Mutational analysis of a nanobody modeled against 2-heptaprenyl-1,4-naphthoquinone methyltransferase

The starting design is a 114-residue nanobody that sits against a largely nonpolar set of strand residues, and some loop residues, of 2-heptaprenyl-1,4-naphthoquinone methyltransferase from Eubacteriales. The target sequence may represent only one domain of the enzyme. All structures and changes in binding described here are computed, not measured. Residues are numbered sequentially along each chain, not by an antibody scheme.

Target: MIFNIVNHLVKGSTDNIPLSDDSIDIVLASLILHEVQPLSRTMRQINRVLKENGQLLCLEYEKSEGAMDGPPLHIRVPSSVMEQELEKAGLNVTQKVFFRDNLYVITAKK

Starting design: QVQLQESGGGLVQAGGSLRLSCAASGSISDMNAMGWYRQAPGKQREFVAISIAGVTNYAGSVKGRFTISRDNAKNTVYLQMNSLEPEDTAVYYCNVVKSAQLYWGQGTQVTVSA

Predicted starting complex, target first:
């Protein structure tokens, strides 16, 4: 499930987001991208629906030992891998910020 | 359920400043995105600013002039708008993303005169 702050919530598979090309200013992917497979297909769909200069904001738990909150360690996506997947999909990473001991936010621009 | 109430809109001359506030009911944490959007007459609603987890992001048209901030203890998000231009005239809406839901306020009018 992907949240679209501008228009409406999108439920179901992220393999084919039911939105027009170049229609969305910002995509918020909060605590969801660790649940999708393959991540690359979802990233291509996000890139497709974003307008030129549109942005993705991704919030996830870092893949670090000792974390008490969040999903099981083995399904977490390391921040370095998330950054690589964004770049592969043609999104330009603009910020990578860590907060609390175990979370990261990555922003990227189309 | 989250209820949102914007305030602080009004009429201002170009070059002036306004500060918008949006108070949310219920429990909102720093992991819940809060943001500002605007809709000018005859146009689609467009993104202005978002705040989540201490990270802020802005639409290109307002970057450097607008600042989003929030007070999590008060469940309130702010938009400081400086160097206002007539093209900033719109109804400004705040929103919150919580529990896979989008919550919107009713909006506050900002009118910037030449």
């Amino acid at each position: 499930m992907i949240f679209n702050i501008v228009n409406h919530l999108v439920k179901g598979s992220t393999d084919n987001i039911p939105l027009s090309d170049d229609s969305i200013d910002i995509v918020l992917a909060s605590l969801i991208l660790h649940e999708v497979q393959p991540l690359s297909r979802t990233m291509r769909q996000i890139n497709r629906v974003l307008k030129e200069n549109g942005q993705l904001l991704c919030l996830e738990y870092e893949k670090s030992e000792g974390a008490m909150d969040g999903p099981p360690l083995h399904i977490r996506v390391p921040s370095s891998v998330m950054e690589q997947e964004l770049e592969k999909a043609g999104l330009n990473v603009t910020q990578k910020v860590f907060f609390r001991d175990n979370l990261y936010v990555i922003t990227a621009k189309k | 359920q989250v209820q949102l109430q914007e305030s602080g809109g009004g009429l201002v001359q170009a070059g002036g400043s306004l500060r918008l506030s949006c108070a949310a009911s219920g429990s909102i944490s720093d992991m819940n995105a809060m943001g500002w959007y605007r809709q000018a007459p005859g146009k689609q609603r467009e993104f202005v600013a978002i705040s989540i987890a201490g990270v802020t992001n802005y639409a290109g048209s307002v970057k450097g002039r607008f600042t989003i901030s929030r007070d999590n203890a008060k469940n309130t998000v702010y938009l400081q708008m400086n160097s206002l231009e007539p093209e900033d005239t719109a109804v400004y809406y705040c929103n919150v993303v919580k529990s896979a839901q989008l919550y919107w306020g009713q909006g506050t009018q900002v009118t910037v005169s030449a």

In CDR1, binder D30 forms a salt bridge with target R100, and binder M31 lies against target F99, R100 and L103. CDR2 sets I50, I52, A53 and V55 against the target's I26, L57, F99, V97 and V105, while its T56, N57 and Y58 hydrogen-bond to target Q95 or Q55. In CDR3, binder V97 meets target L28, and binder L102 meets target H8 and L9. From the framework, Y37 touches target V6, and F47 rests on target D25 and I26, with a backbone hydrogen bond to D25. All mutations are in the binder, and the starting design serves as the first running best.

1. The first mutation modeled is T56N, in CDR2, and it appears to enhance binding to the target. Threonine and asparagine both make a backbone hydrogen bond to target Q95, so the contacts do not explain the gain. Asparagine lacks threonine's β-branch and may suit the local backbone shape better. T56N is carried forward.

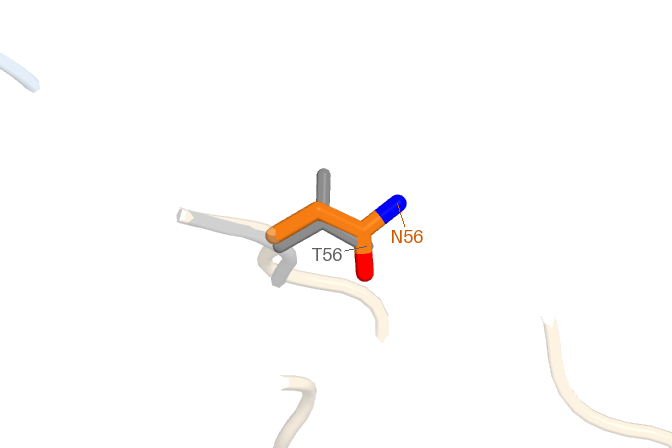
Close-up of T56N, with the old side chain gray and the new one orange; target residues, blue in these close-ups, are too distant to be drawn here. Dashes in these pictures mark polar contacts in a single prediction; the text counts only contacts that most of the models share.

2. The mutant with M31L, in CDR1, is predicted to outbind the running best. Leucine keeps methionine's contacts with target F99 and L103 and gives up the one with R100. It is similarly hydrophobic but less flexible, so it may fit this nonpolar patch at a lower cost in conformational freedom. M31L joins T56N in the running best.

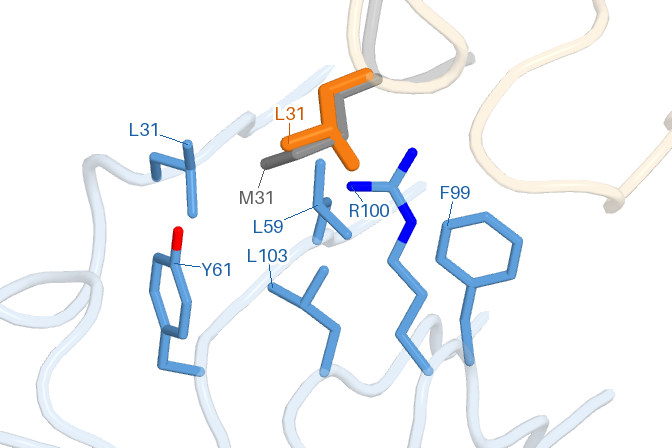
Close-up of M31L, with target residues including L59, F99, R100 and L103.

3. Should A53F be made in CDR2, recognition of the target is expected to deteriorate sharply. Alanine touches only target F99, whereas phenylalanine also reaches R100 and L103, and binder V55 picks up a contact with F99. However, binder L31 loses F99, and framework F47 loses its backbone hydrogen bond to target D25. The ring probably competes with L31 for space and shifts the binder, which outweighs the added contacts. A53 is retained.

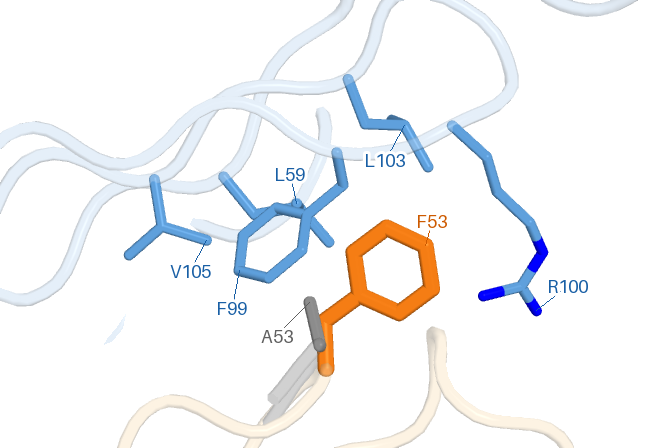
Close-up of A53F, with target L59, F99, R100, L103 and V105.

4. L31N is modeled next, and it appears to impair binding severely. Leucine sits firmly against target F99 and L103, but asparagine only grazes these residues and the target's S30 and L59. The two side chains are of similar size, which points to polarity as the cause: an amide is costly to strip of water and poorly repaid by nonpolar neighbors. Leucine stays.

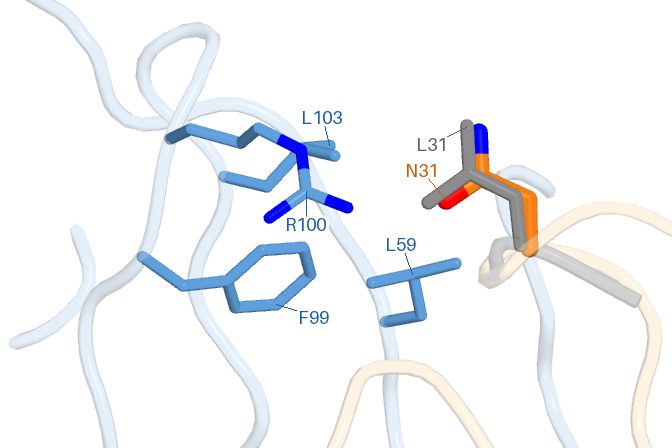
Close-up of L31N, with target L59, F99, R100 and L103.

5. The binder with N57K, in CDR2, underperforms the running best in the prediction. Asparagine hydrogen-bonds to target Q55. Lysine gives up that bond, forms hydrogen bonds to target Q95 and T107, and lies against T107. These contacts may not repay the cost of confining a long, charged side chain among neutral partners. The mutation is not kept.

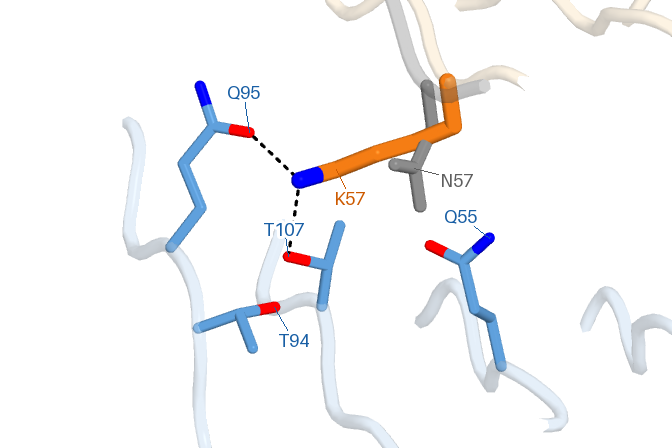
Close-up of N57K, with target Q55, T94, Q95 and T107.

6. With D30N in CDR1, recognition of the target is predicted to deteriorate. In the running best, the aspartate forms a salt bridge with target R100 and touches F99. Asparagine holds no lasting contact with the target, and the neighboring binder L31 also loses F99. Because the mutation removes the charge while nearly preserving shape, the salt bridge likely helps hold CDR1 on this patch. D30 is retained.

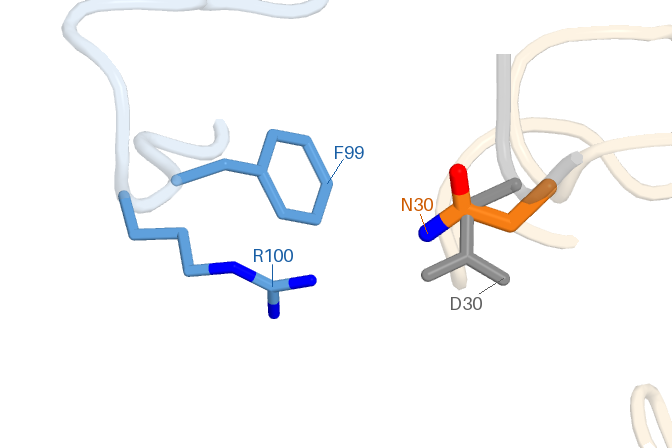
Close-up of D30N, with target F99 and R100.

7. Modeling Y58S, in CDR2, appears to leave binding essentially unaffected. Both residues hydrogen-bond to target Q55 through the backbone, an interaction that does not require a particular side chain. The aromatic ring therefore seems to add little at the interface. The running best keeps Y58.

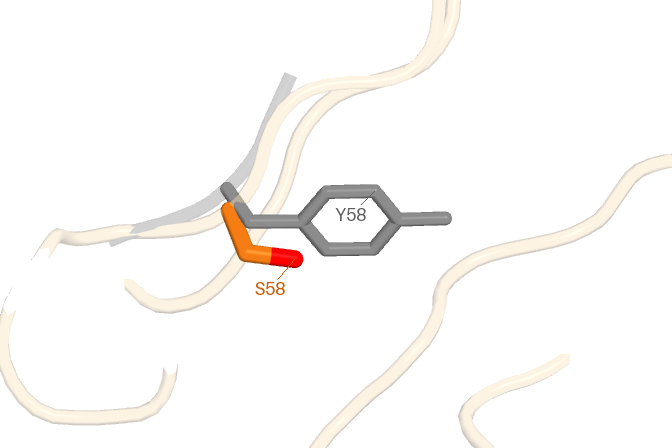
Close-up of Y58S, with no target residue near enough to be drawn.

8. The mutant with V97T, in CDR3, is predicted to roughly match the running best. Binder V97 lies against target N4 and L28. Threonine, nearly the same shape, keeps both contacts and adds a hydrogen bond to N4. That bond may only offset the cost of partly burying a hydroxyl. Valine remains.

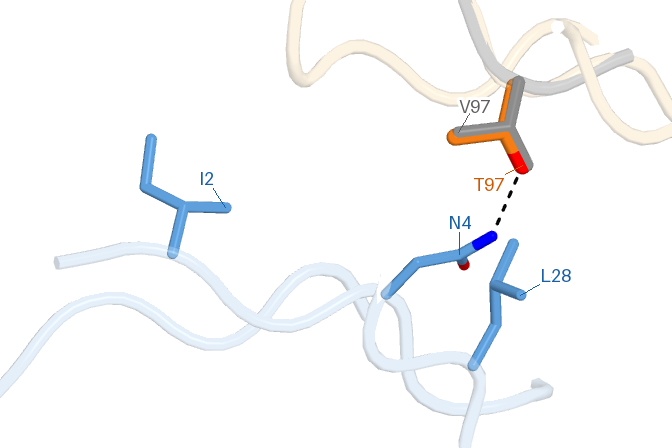
Close-up of V97T, with target I2, N4 and L28.

9. Should V55L be made in CDR2, recognition is expected to deteriorate markedly. Binder V55 rests on the target's V97 and V105, and leucine keeps these contacts while extending to T107. No contact is lost, so the contacts alone do not account for so large a decline. The longer, differently branched side chain may fit poorly against the strands. The mutation is discarded.

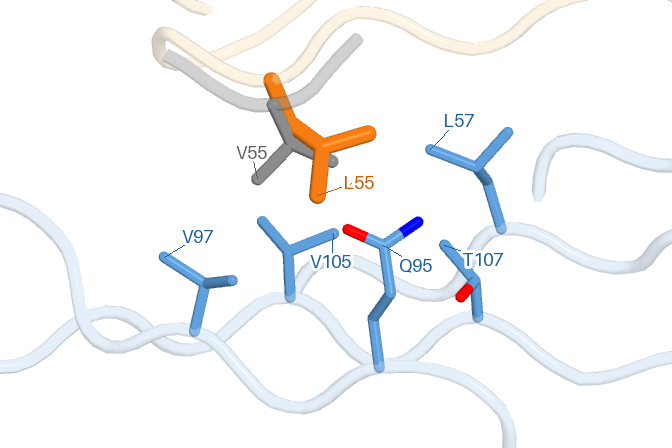
Close-up of V55L, with target L57, Q95, V97, V105 and T107.

10. The mutation modeled here is A53G, and it appears to leave binding about the same. Alanine's contact with target F99 gives way to faint ones with the target's V97, F99 and V105. Elsewhere, binder L31 gains a contact with target R100, binder I50 gains one with target L57, and framework R45 forms a backbone hydrogen bond to target N7. Small adjustments may thus compensate for the missing methyl. Taken with A53F, this suggests that the position tolerates less bulk far more readily than a large ring. Alanine stays.

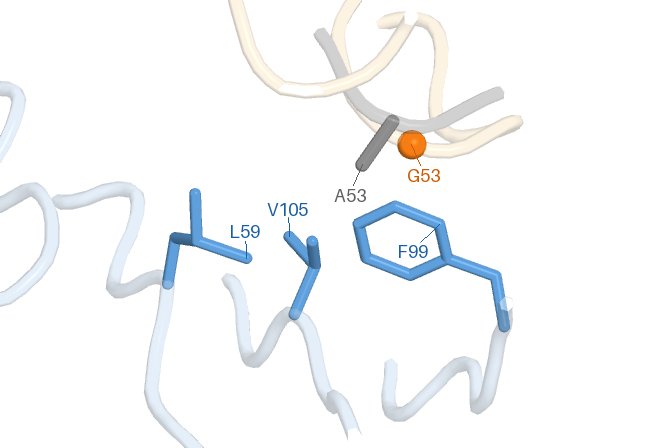
Close-up of A53G, with target L59, F99 and V105.

11. The binder with N57V is predicted to outbind the running best. Valine replaces the hydrogen bond to target Q55 with close contacts against Q55 and T107. The backbone hydrogen bond from binder N56 to target Q95, seen in the first mutant but evidently not present in every model, also reappears. Lysine reached T107 too and fared worse, so the benefit probably comes from a compact, uncharged side chain whose β-branching favors an extended backbone. N57V is carried forward with T56N and M31L.

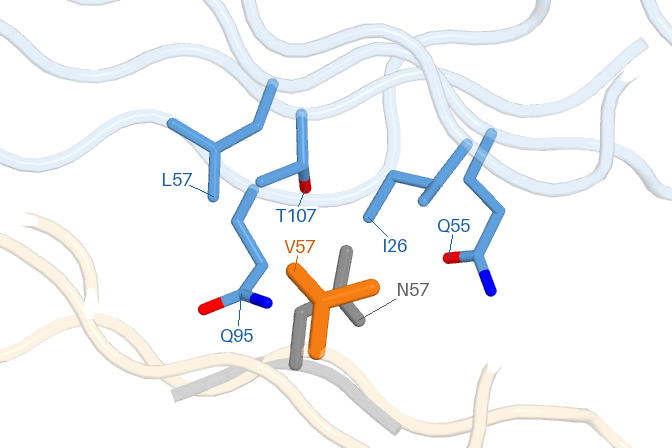
Close-up of N57V, with target I26, Q55, L57, Q95 and T107.

12. If I52V is made in CDR2, recognition is expected to continue largely unaltered. Isoleucine touches the target's L57 and L59, whereas the shorter valine reaches only L57. The contact with L59 therefore seems to contribute little. The running best keeps I52.

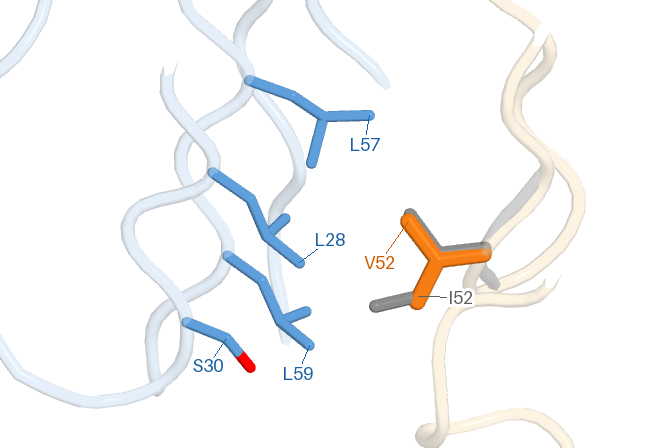
Close-up of I52V, with target L28, S30, L57 and L59.

13. In the model, S99G in CDR3 appears to have little effect on binding. Binder S99 has no persistent partner on the target, while glycine makes a backbone hydrogen bond to target N4. Glycine may let the loop reach that residue, but at a cost in flexibility that cancels the gain. Serine is retained.

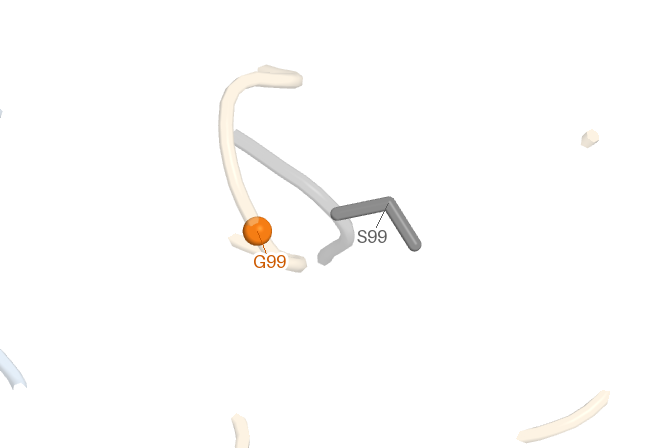
Close-up of S99G, with no target residue near enough to be drawn.

14. The mutant with G54Y, in CDR2, performs about as well as the running best in the prediction. Glycine only brushes target F99, and tyrosine rests against it, while binder I52 loses its contact with target L59. Unlike position 53, this position seems to have room for a ring, although the ring brings no net benefit. G54 stays.

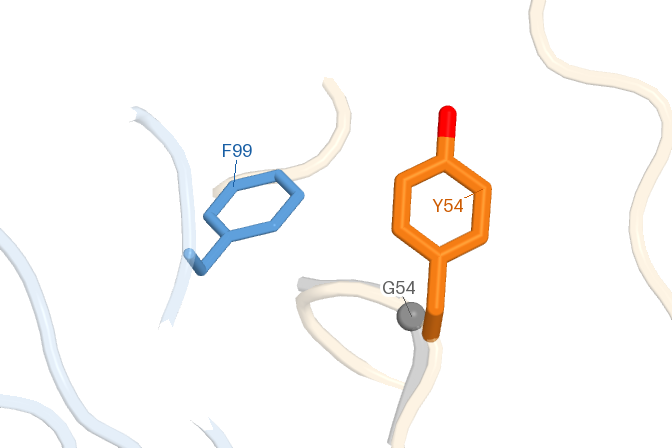
Close-up of G54Y, with target F99.

15. Should A59H be made in CDR2, recognition is predicted to remain much as it is. Binder A59 makes no sustained contact with the target, and histidine just grazes target D25. The position probably lies too near the rim of the interface for this mutation to matter. It is not adopted.

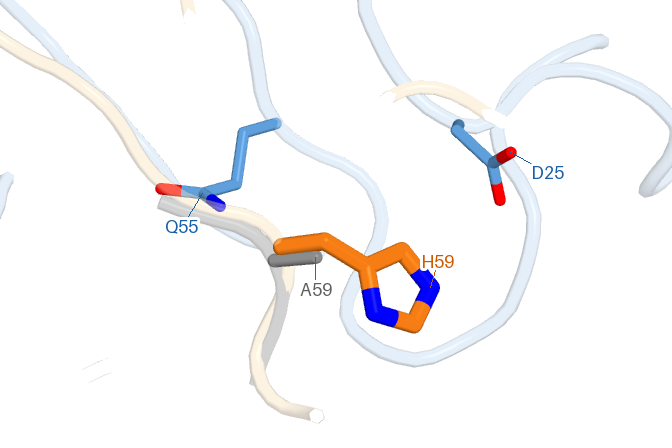
Close-up of A59H, with target D25 and Q55.

16. Q101V is modeled in CDR3, and it appears to leave binding about unchanged. Glutamine and valine each make only glancing contact with target L9, so the added hydrophobicity likely has little surface to act on. Binder I52 again loses target L59, consistent with that contact being dispensable. Q101 is retained.

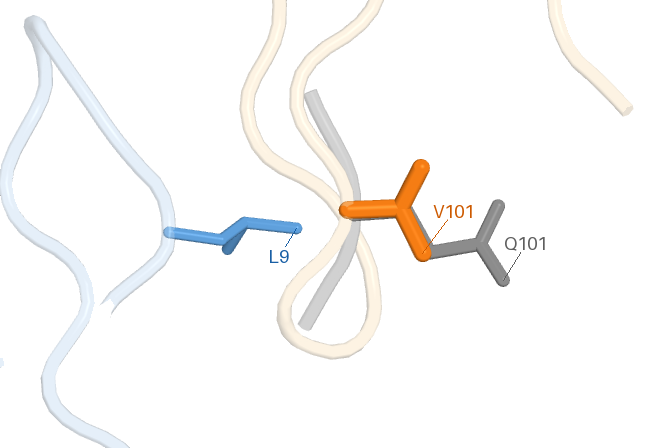
Close-up of Q101V, with target L9.

The best design overall carries M31L, T56N and N57V. It is predicted to bind far better than the starting design, and its interface is modeled with confidence.

Final design: QVQLQESGGGLVQAGGSLRLSCAASGSISDLNAMGWYRQAPGKQREFVAISIAGVNVYAGSVKGRFTISRDNAKNTVYLQMNSLEPEDTAVYYCNVVKSAQLYWGQGTQVTVSA

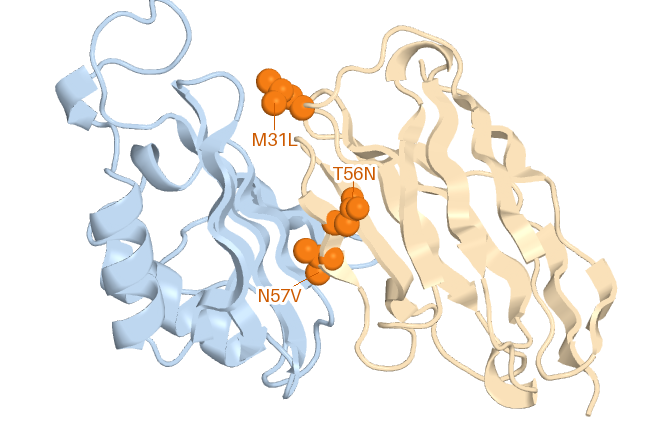
The whole final complex, with the target pale blue, the binder pale orange and the side chains that differ from the start as orange spheres.

The predictions favor a binder whose CDR1 and CDR2 fit the target's strands with modestly sized nonpolar side chains, supported by a salt bridge. In CDR1, they favor aspartate at position 30, paired with target R100, and leucine at 31, against target F99 and L103. In CDR2, they favor a small residue at 53, valine at 55 against target V97 and V105, asparagine at 56, and valine at 57 against target Q55 and T107. Binder positions 56 and 58 hydrogen-bond to target Q95 and Q55 through the backbone.

The changes to avoid, according to the models, are loss of the charge at binder position 30, a polar amide at 31, a large ring at 53, the longer leucine at 55 and lysine at 57. Binder positions 52, 54, 58, 59, 97, 99 and 101 tolerate the mutations tried, with no clear predicted gain. Framework Y37, R45, F47 and W104 and CDR3 A100 and L102 also touch the target in the final model, but their preferences are untested. Throughout, added contacts alone are a poor guide, and the predictions favor side chains whose size, shape and polarity suit the site.